Substitutions in a nanobody against an ABM domain protein

The target was an ABM domain-containing protein from Reichenbachiella: MYRVIWRYRVESERIKDFLKVYDSKGDWVQLFSKSPDYVKTELFCETETNQMFITIDYWTSKEAYQEFYKKHKKEVDLIDALGDNMTSLEERVAELMT

The starting nanobody, numbered sequentially rather than by an antibody scheme: QVQLVESGGGLVQPGGSLRLSCAASGFISSHSAMGWFRQDPGKEREFVAALETASTRTAYADSVKGRFTISRDNAKNTLYLQMNNPKPEDTAVYYCARLFGPGELGNIGDVDYWGQGTQVTVSS

Structure prediction before any mutation:
């Protein structure tokens, strides 16, 4: 199981829009669900502030994750552009294997 | 649409320093890396350095490690290559590039946008 962990700081007035794109029924999950190697995404809000969010994306392998992004470049760029104007921070925190 | 414009090239003495800049216009995806490649006349472009957009991960060609440093100013949407202690073999046209996807840094096959290039000449 391959996991990718992302962390976001979301502009306070944009949190509702962010959730529409990044939650378990959002645009990213709808795109990733086209792959049989995509498992799930979990979304968390940090308890200290209402503006810091973490996603964990689950894939069957690193190779499947990498190939999916290359195959769906246009869709990835489109959705990523939606999120860019909602966040002041977006970082890939870790990649994990289990 | 991404446009990449390099600047800062020129003549430099061995052991000196030079800083290249790459101004990016348009959206640079968090699933991208930015990098520098270089080319001698009649040869293929070779990897110099790359930096991931959404992390601190970097990579350098062995020939430039310890001498060149890649960095980025997110507020200016600008990539830099600091060239310290340049050698005559570093003479080349330097190209800014965007690499798409979560692949290995330095893979020329992942480049989908190139700059026009800037000439660096290290005097012999």
């Amino acid at each position: 199981m391959y996991r990718v962990i992302w962390r976001y700081r979301v502009e306070s007035e944009r949190i509702k829009d962010f959730l529409k794109v990044y939650d378990s029924k959002g645009d990213w999950v709808q795109l990733f669900s086209k792959s049989p190697d995509y498992v799930k995404t979990e979304l968390f809000c940090e308890t200290e502030t209402n503006q810091m969010f973490i996603t964990i994306d689950y894939w069957t392998s690193k190779e499947a994750y990498q190939e999916f992004y290359k195959k769906h470049k246009k869709e990835v760029d489109l959705i990523d552009a939606l999120g860019d104007n909602m966040t002041s921070l977006e970082e890939r925190v870790a990649e994990l294997m289990t | 649409q991404v446009q990449l414009v390099e600047s800062g090239g020129g003549l430099v003495q061995p052991g000196g320093s030079l800083r290249l800049s790459c101004a990016a216009s348009g959206f640079i995806s968090s699933h991208s890396a930015m990098g520098w490649f270089r080319q001698d006349p009649g040869k293929e472009r070779e990897f110099v350095a790359a930096l991931e957009t959404a992390s601190t991960r970097t990579a350098y060609a062995d020939s430039v490690k310890g001498r060149f440093t890649i960095s980025r100013d997110n507020a200016k949407n600008t990539l830099y290559l600091q060239m310290n202690n340049p050698k005559p073999e570093d003479t080349a046209v330097y190209y800014c590039a965007r690499l798409f996807g979560p692949g290995e840094l330095g893979n020329i096959g992942d480049v989908d946008y190139w700059g026009q290039g800037t000439q660096v000449t290290v005097s012999s």

All structures and effects on binding here were computed predictions, not measurements.

Step 1, D110Y in the binder's CDR3, probably impaired predicted binding. The aspartate had formed a salt bridge with K70 on a target helix, whereas tyrosine only grazed target Q66, E67 and K70. A charge pair seemed to have been traded for a ring with little to rest on, and the starting design stayed.

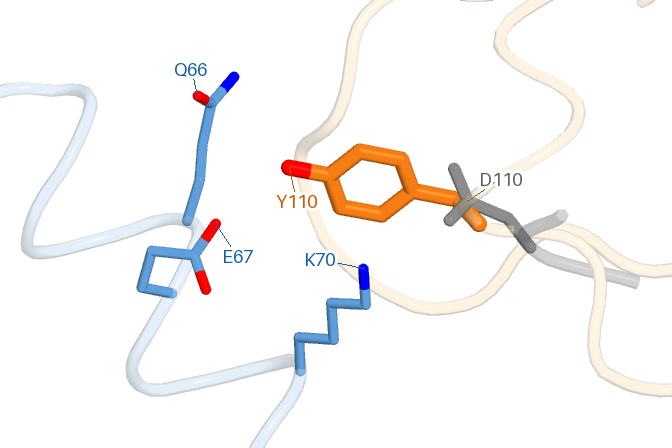
D110Y near target Q66, E67 and K70, with the old side chain gray, the new one orange and target residues blue. Only one of the repeated predictions is pictured each time, with dashes for its possible hydrogen bonds; the text goes by what most predictions agree on, which may be fewer bonds.

With S30Y+H31M in CDR1, step 2, the predicted association seemed to deteriorate. S30 had hydrogen-bonded to target D80 and E90. Tyrosine kept the backbone bond to D80 and reached D84, but gave up the serine's other bonds. Methionine lay against target W6, Y69 and V76 as histidine had, but missed W28. Either substitution could have been responsible, and neither was kept.

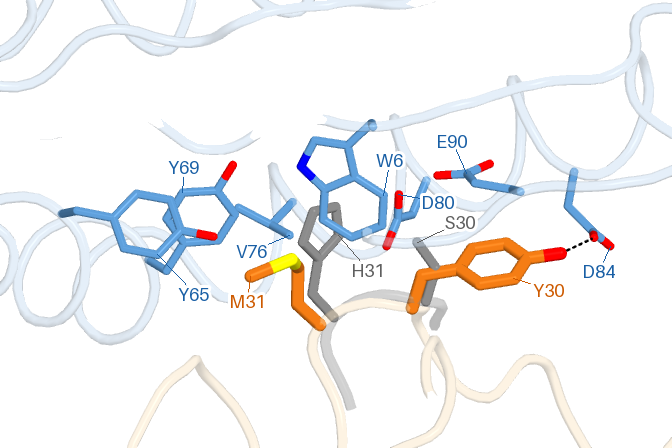
S30Y+H31M with target W6, Y69, V76, D80, D84 and E90.

In step 3, the predicted affinity with H31R+G101N exceeded that of the starting design, and both were carried forward. Arginine kept histidine's packing while adding hydrogen bonds to target Y8 and Y69 and salt bridges to D80 and E90. Its long stem and charged tip plausibly suited a site lined with both aromatics and acids. In CDR3, N101 rested against target K70, where glycine had made no steady contact. Binder E104 gained a hydrogen bond to target Q66, although D110 lost its salt bridge.

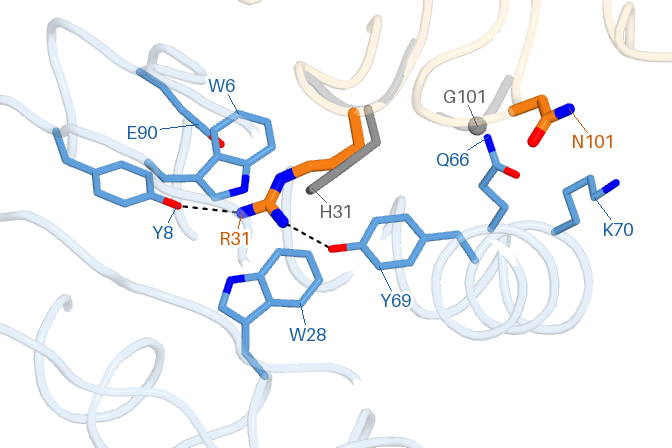
H31R+G101N with target W6, Y8, W28, Y69, K70 and E90.

Step 4, S30K+G109N, was predicted to improve binding, and the pair joined the best design so far. K30 kept the backbone bond to target D80 and the packing against E90, but lost serine's side-chain hydrogen bonds, and binder R31 lost its bridge to D80. Position 109 in CDR3 had no steady target contact either way. A positive charge may have suited the acidic surroundings, but the contacts did not really explain the gain.

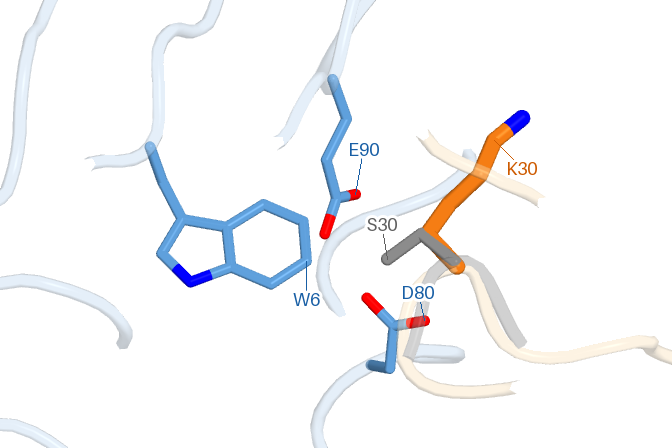
S30K with target W6, D80 and E90.

With E52D in CDR2, step 5, the modelled association seemed to deteriorate sharply, so glutamate stayed. It had formed a salt bridge with R92 on a target strand. Aspartate, with the same charge but one carbon less, hardly reached R92, and the backbone-to-backbone hydrogen bond between binder A54 and R92 vanished too. Reach evidently mattered as well as charge.

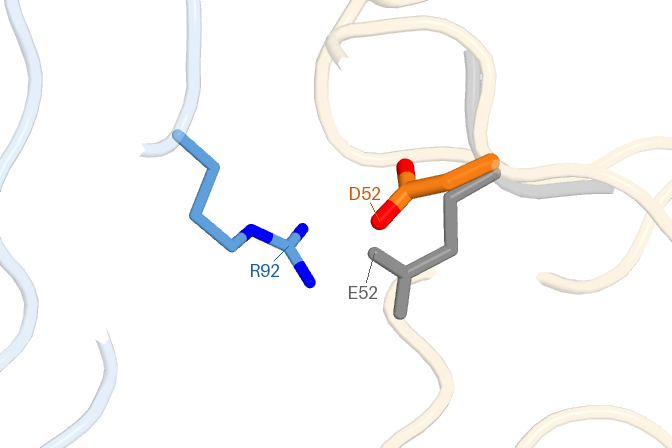
E52D beside target R92.

In step 6, the predicted affinity with A54I+D112G fell far below that of the best design so far. In CDR2, A54 had nestled against target W6 and E91 while bonding to the R92 backbone; isoleucine made no steady contact. In CDR3, G112 replaced a salt bridge to target K73 with a backbone hydrogen bond. The binder shifted, perhaps because isoleucine was too bulky beside the strand, though the lost charge could also have contributed. Both were dropped.

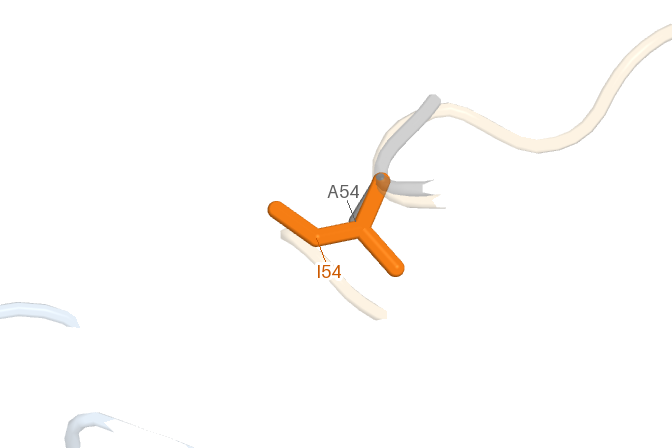
A54I, with the old binder overlaid on the new pose and no target residue near enough to draw.

Step 7, P102I in CDR3, was predicted to weaken binding and was discarded. Proline had sat against target Y65 and Y69, with its backbone hydrogen-bonded to Q66. Isoleucine touched Y65 and R92 instead, and both position 102 and binder E104 lost their bonds to Q66. Proline's ring may have held the loop in a shape that fitted this helix.

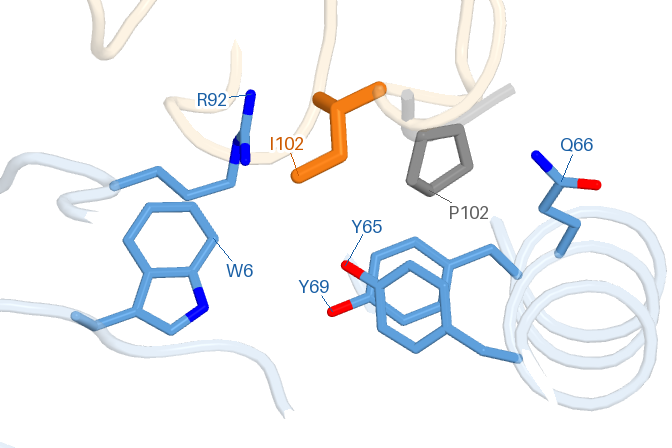
P102I among target Y65, Q66, Y69 and R92.

With R31H, step 8, the predicted association seemed to weaken, and arginine stayed. Histidine packed against the same target residues, but lacked the hydrogen bonds to Y8 and Y69 and the salt bridge to E90. This reversal isolated one half of step 3 and suggested that arginine's polar tip contributed beyond simply filling the site.

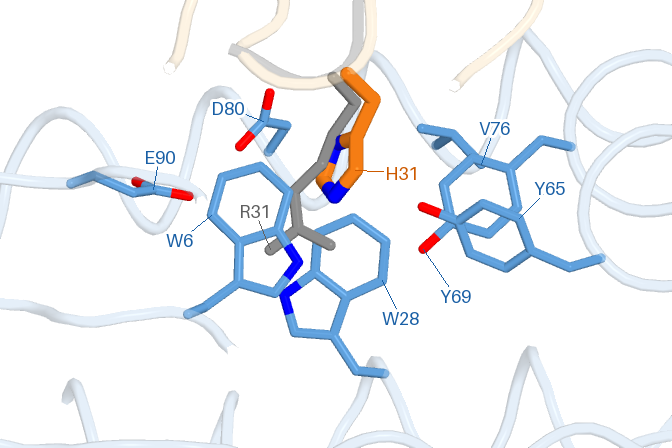
R31H with target W6, W28, Y69, V76, D80 and E90.

In step 9, the computed affinity with P102W trailed that of the best design so far. Tryptophan spread across target V4, W6, Y65, Y69 and R92, but lost the backbone bond to Q66. Meanwhile, binder F100 came away from target Y69 and V76, and binder N101 from K70. The wider contact apparently came at its neighbors' expense, so proline stayed.

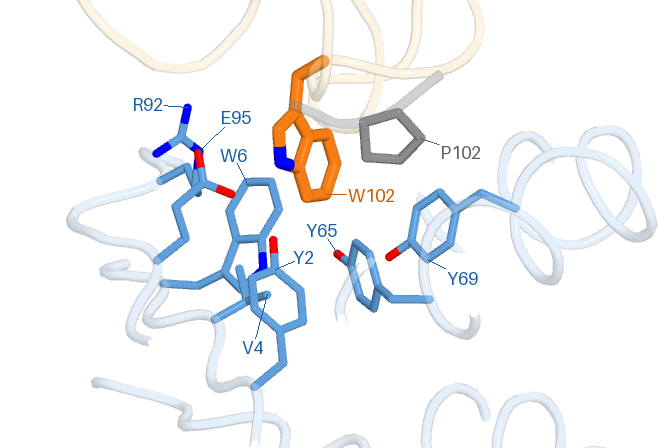
P102W among target V4, W6, Y65, Y69 and R92.

Step 10, N101T, probably impaired modelled binding and was not kept. Asparagine had leaned on target K70, while threonine only brushed it and Q66, and binder E104 lost its bond to Q66. The shorter, branched side chain may have seated the loop less well.

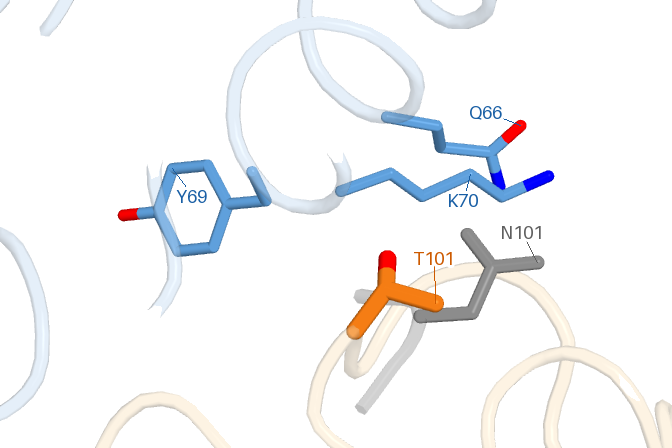
N101T near target Q66, Y69 and K70.

With R31Q, step 11, the modelled association seemed to deteriorate, so arginine remained. Glutamine still lay against target W6, Y69 and V76, but lost W28, D80, the bonds to Y8 and Y69, and the bridge to E90. A shorter, neutral side chain apparently could not replace arginine's reach and charge.

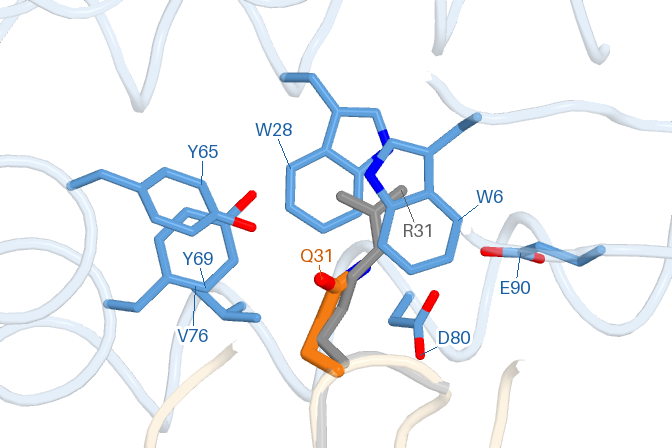
R31Q with target W6, W28, Y69, V76, D80 and E90.

In step 12, the predicted affinity with F27Y in CDR1 about equaled that of the best design so far, which kept its phenylalanine. Both rings lay on target D80, A81 and D84. Tyrosine added hydrogen bonds to D80, and binder R31 regained its bridge to that residue, without a clear benefit. The new bonds may simply have replaced ones to water.

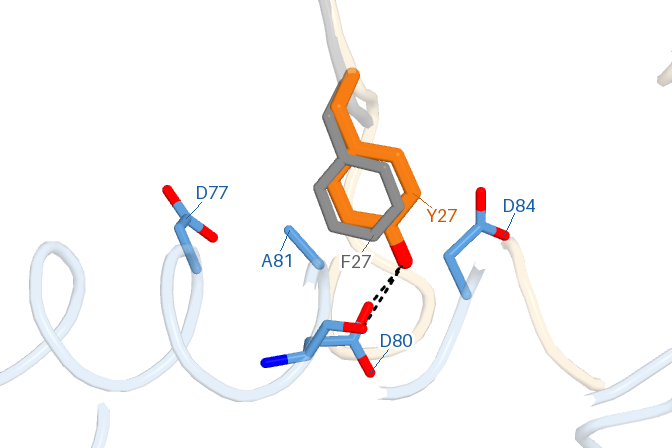
F27Y beside target D80, A81 and D84.

Step 13, P102G, was predicted to impair binding and was set aside. Glycine lost proline's contacts with target Y65, Q66 and Y69, making a backbone hydrogen bond to R92 instead. The binder shifted, and its R31 lost contact with target W28 and the bond to Y69. Smaller and larger replacements alike had now lost the Q66 bond, supporting a shaping role for proline.

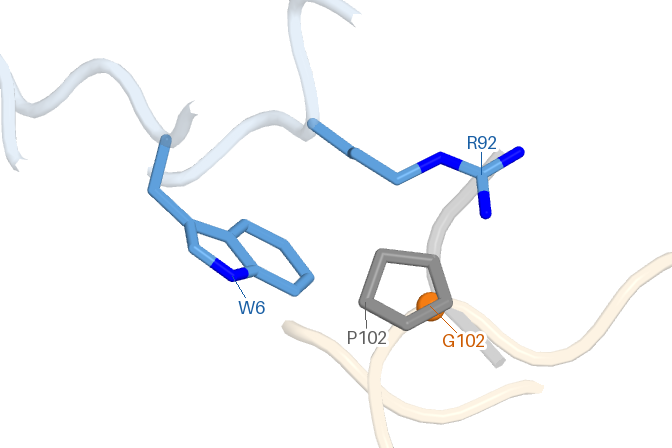
P102G near target W6 and R92, with the old binder overlaid on the new pose.

With R31H+A54G, step 14, the predicted association seemed to weaken, and neither was retained. Histidine again lacked arginine's polar bonds, and here also missed target W28. Glycine preserved the backbone bond to target R92 but lost alanine's packing on W6 and E91. Since R31H alone had already been unfavorable, glycine's own effect remained unclear.

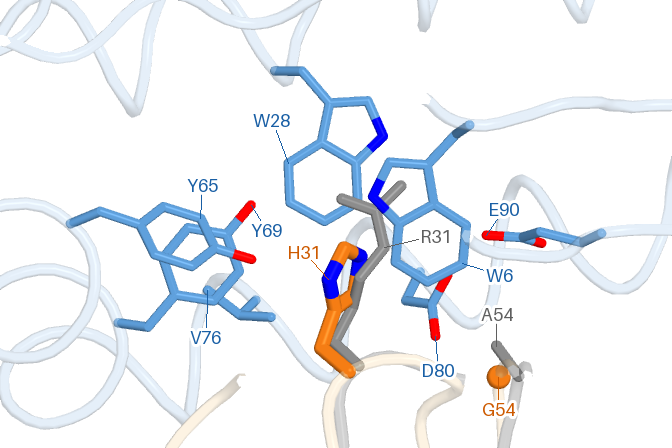
R31H+A54G with target W6, W28, Y69, V76, D80 and E90.

In step 15, the computed affinity with F27L+E52K trailed that of the best design so far by a wide margin. Leucine lay on target D77, L78 and A81, leaving D80 and D84. Lysine lost the salt bridge to target R92 and scarcely touched E90 and E91. The binder moved, and its A54 left target W6. Reversing the charge facing R92 was a plausible cause, consistent with step 5, but leucine could have shared the blame. Both were dropped.

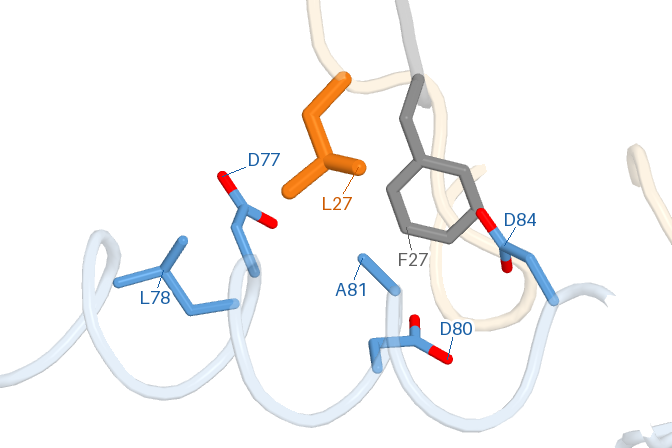
F27L with target D77, L78, D80, A81 and D84.

Step 16, F27W+R57T, was predicted to reduce binding and was not carried forward. Tryptophan covered the same target residues as phenylalanine. In CDR2, threonine removed a positive charge close to target R92 and was left barely in contact. Relieving that repulsion might have been expected to help, and the local contacts did not explain the result, although binder E104 lost its bond to target Q66.

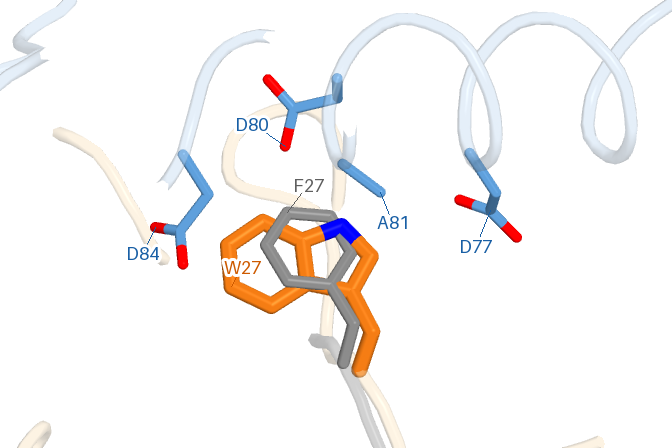
F27W with target D77, D80, A81 and D84.

With R31K+D110Y, step 17, the modelled association seemed to deteriorate, and both were discarded. Lysine bonded to target Y8 and bridged to D80, but lost W28, Y69, V76 and the bridge to E90. Y110 touched target Q66 and bonded to E95, where aspartate had only skimmed K70. The pose shifted and binder E52 lost its bridge to R92. Positive charge alone may not have replaced arginine, though D110Y had also been unfavorable in step 1.

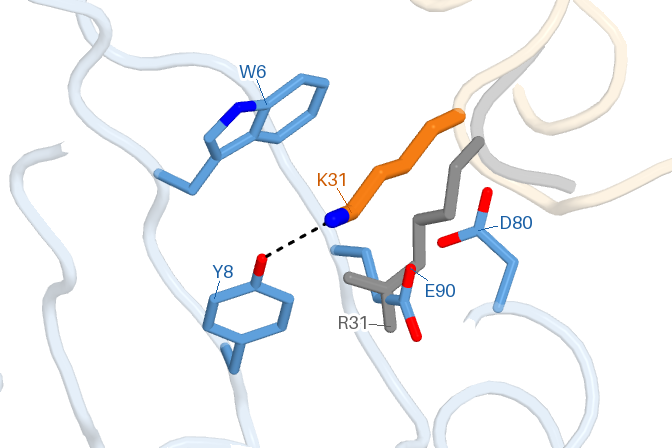
R31K with target W6, Y8, D80 and E90, with the old binder overlaid on the new pose.

In step 18, the predicted affinity with T53L in CDR2 exceeded that of the best design so far, and leucine was kept. Neither residue made steady contact with the target, though binder R31 regained its bridge to target D80. That bridge had brought no clear gain in step 12, so the contacts offered little explanation. Leucine may have acted indirectly, by settling the loop between binder E52 and A54.

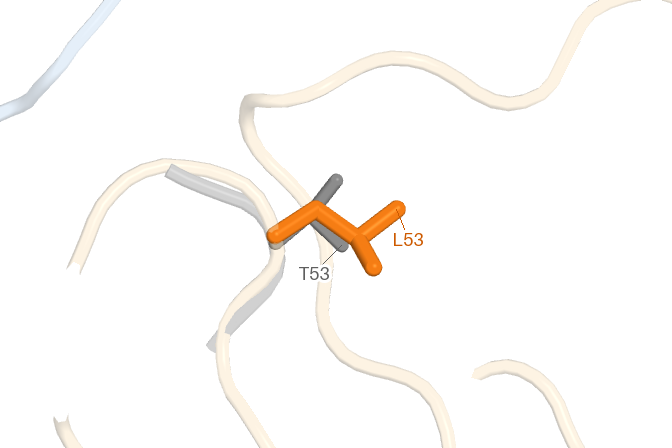
T53L, with no target residue near enough to draw.

Step 19, R31S+N101R, was predicted to impair binding severely and was rejected. Of arginine's contacts at position 31, serine kept only target W6. R101 left target K70 and took up W6 and a salt bridge to D80, while the binder shifted and its S29 and K30 lost their bonds to D80. An arginine supplied from CDR3 apparently could not rebuild the network made from CDR1.

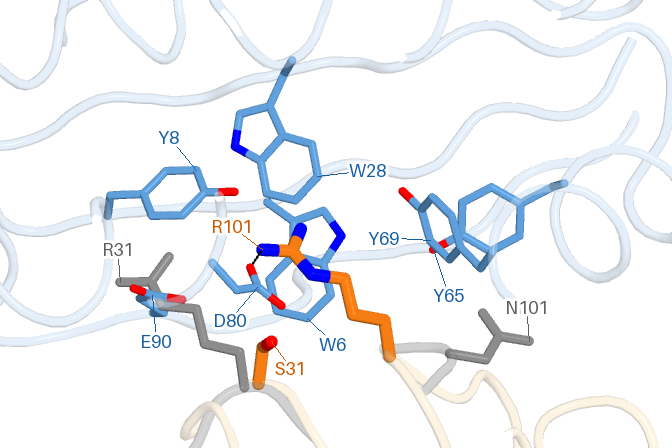
R31S+N101R with target W6, Y8, W28, Y69, D80 and E90, with the old binder overlaid on the new pose.

The best design overall came from step 18 and carried S30K+H31R+T53L+G101N+G109N. It was predicted to bind far better than the start, with a confidently modelled interface.

Its sequence was: QVQLVESGGGLVQPGGSLRLSCAASGFISKRSAMGWFRQDPGKEREFVAALELASTRTAYADSVKGRFTISRDNAKNTLYLQMNNPKPEDTAVYYCARLFNPGELGNINDVDYWGQGTQVTVSS

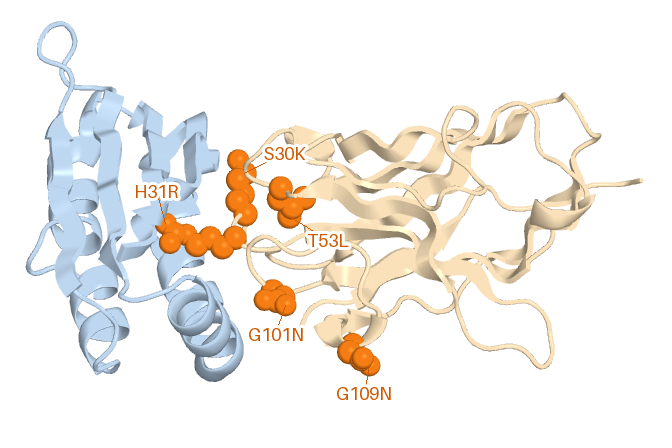
The final complex, with the target pale blue, the binder pale orange and side chains that differ from the start as orange spheres.

For this target, the predictions favored arginine at binder position 31, packed among target W6, W28, Y69 and V76 and bonded to Y8, Y69, D80 and E90. Around it, they favored phenylalanine or tyrosine at 27 over the D80 helix, with S29 and the backbone of 30 bonding to D80. In CDR2, they favored glutamate at 52 to reach target R92, leucine at 53, and probably a small residue at 54 against the strand. In CDR3, they favored asparagine at 101 beside target K70 and proline at 102 against Y65 and Y69. Binder F100 packed along that same helix, while R98 and D112 paired with target D77 and K73, though none of these was tested alone. K30 and N109 were favored only as a pair.

The predictions argued against replacing R31 or P102, shortening or reversing the charged side chain at 52, and putting tyrosine at 110. Extra bulk or hydrogen bonds were not enough by themselves, and the favored designs were those that kept all three loops seated together.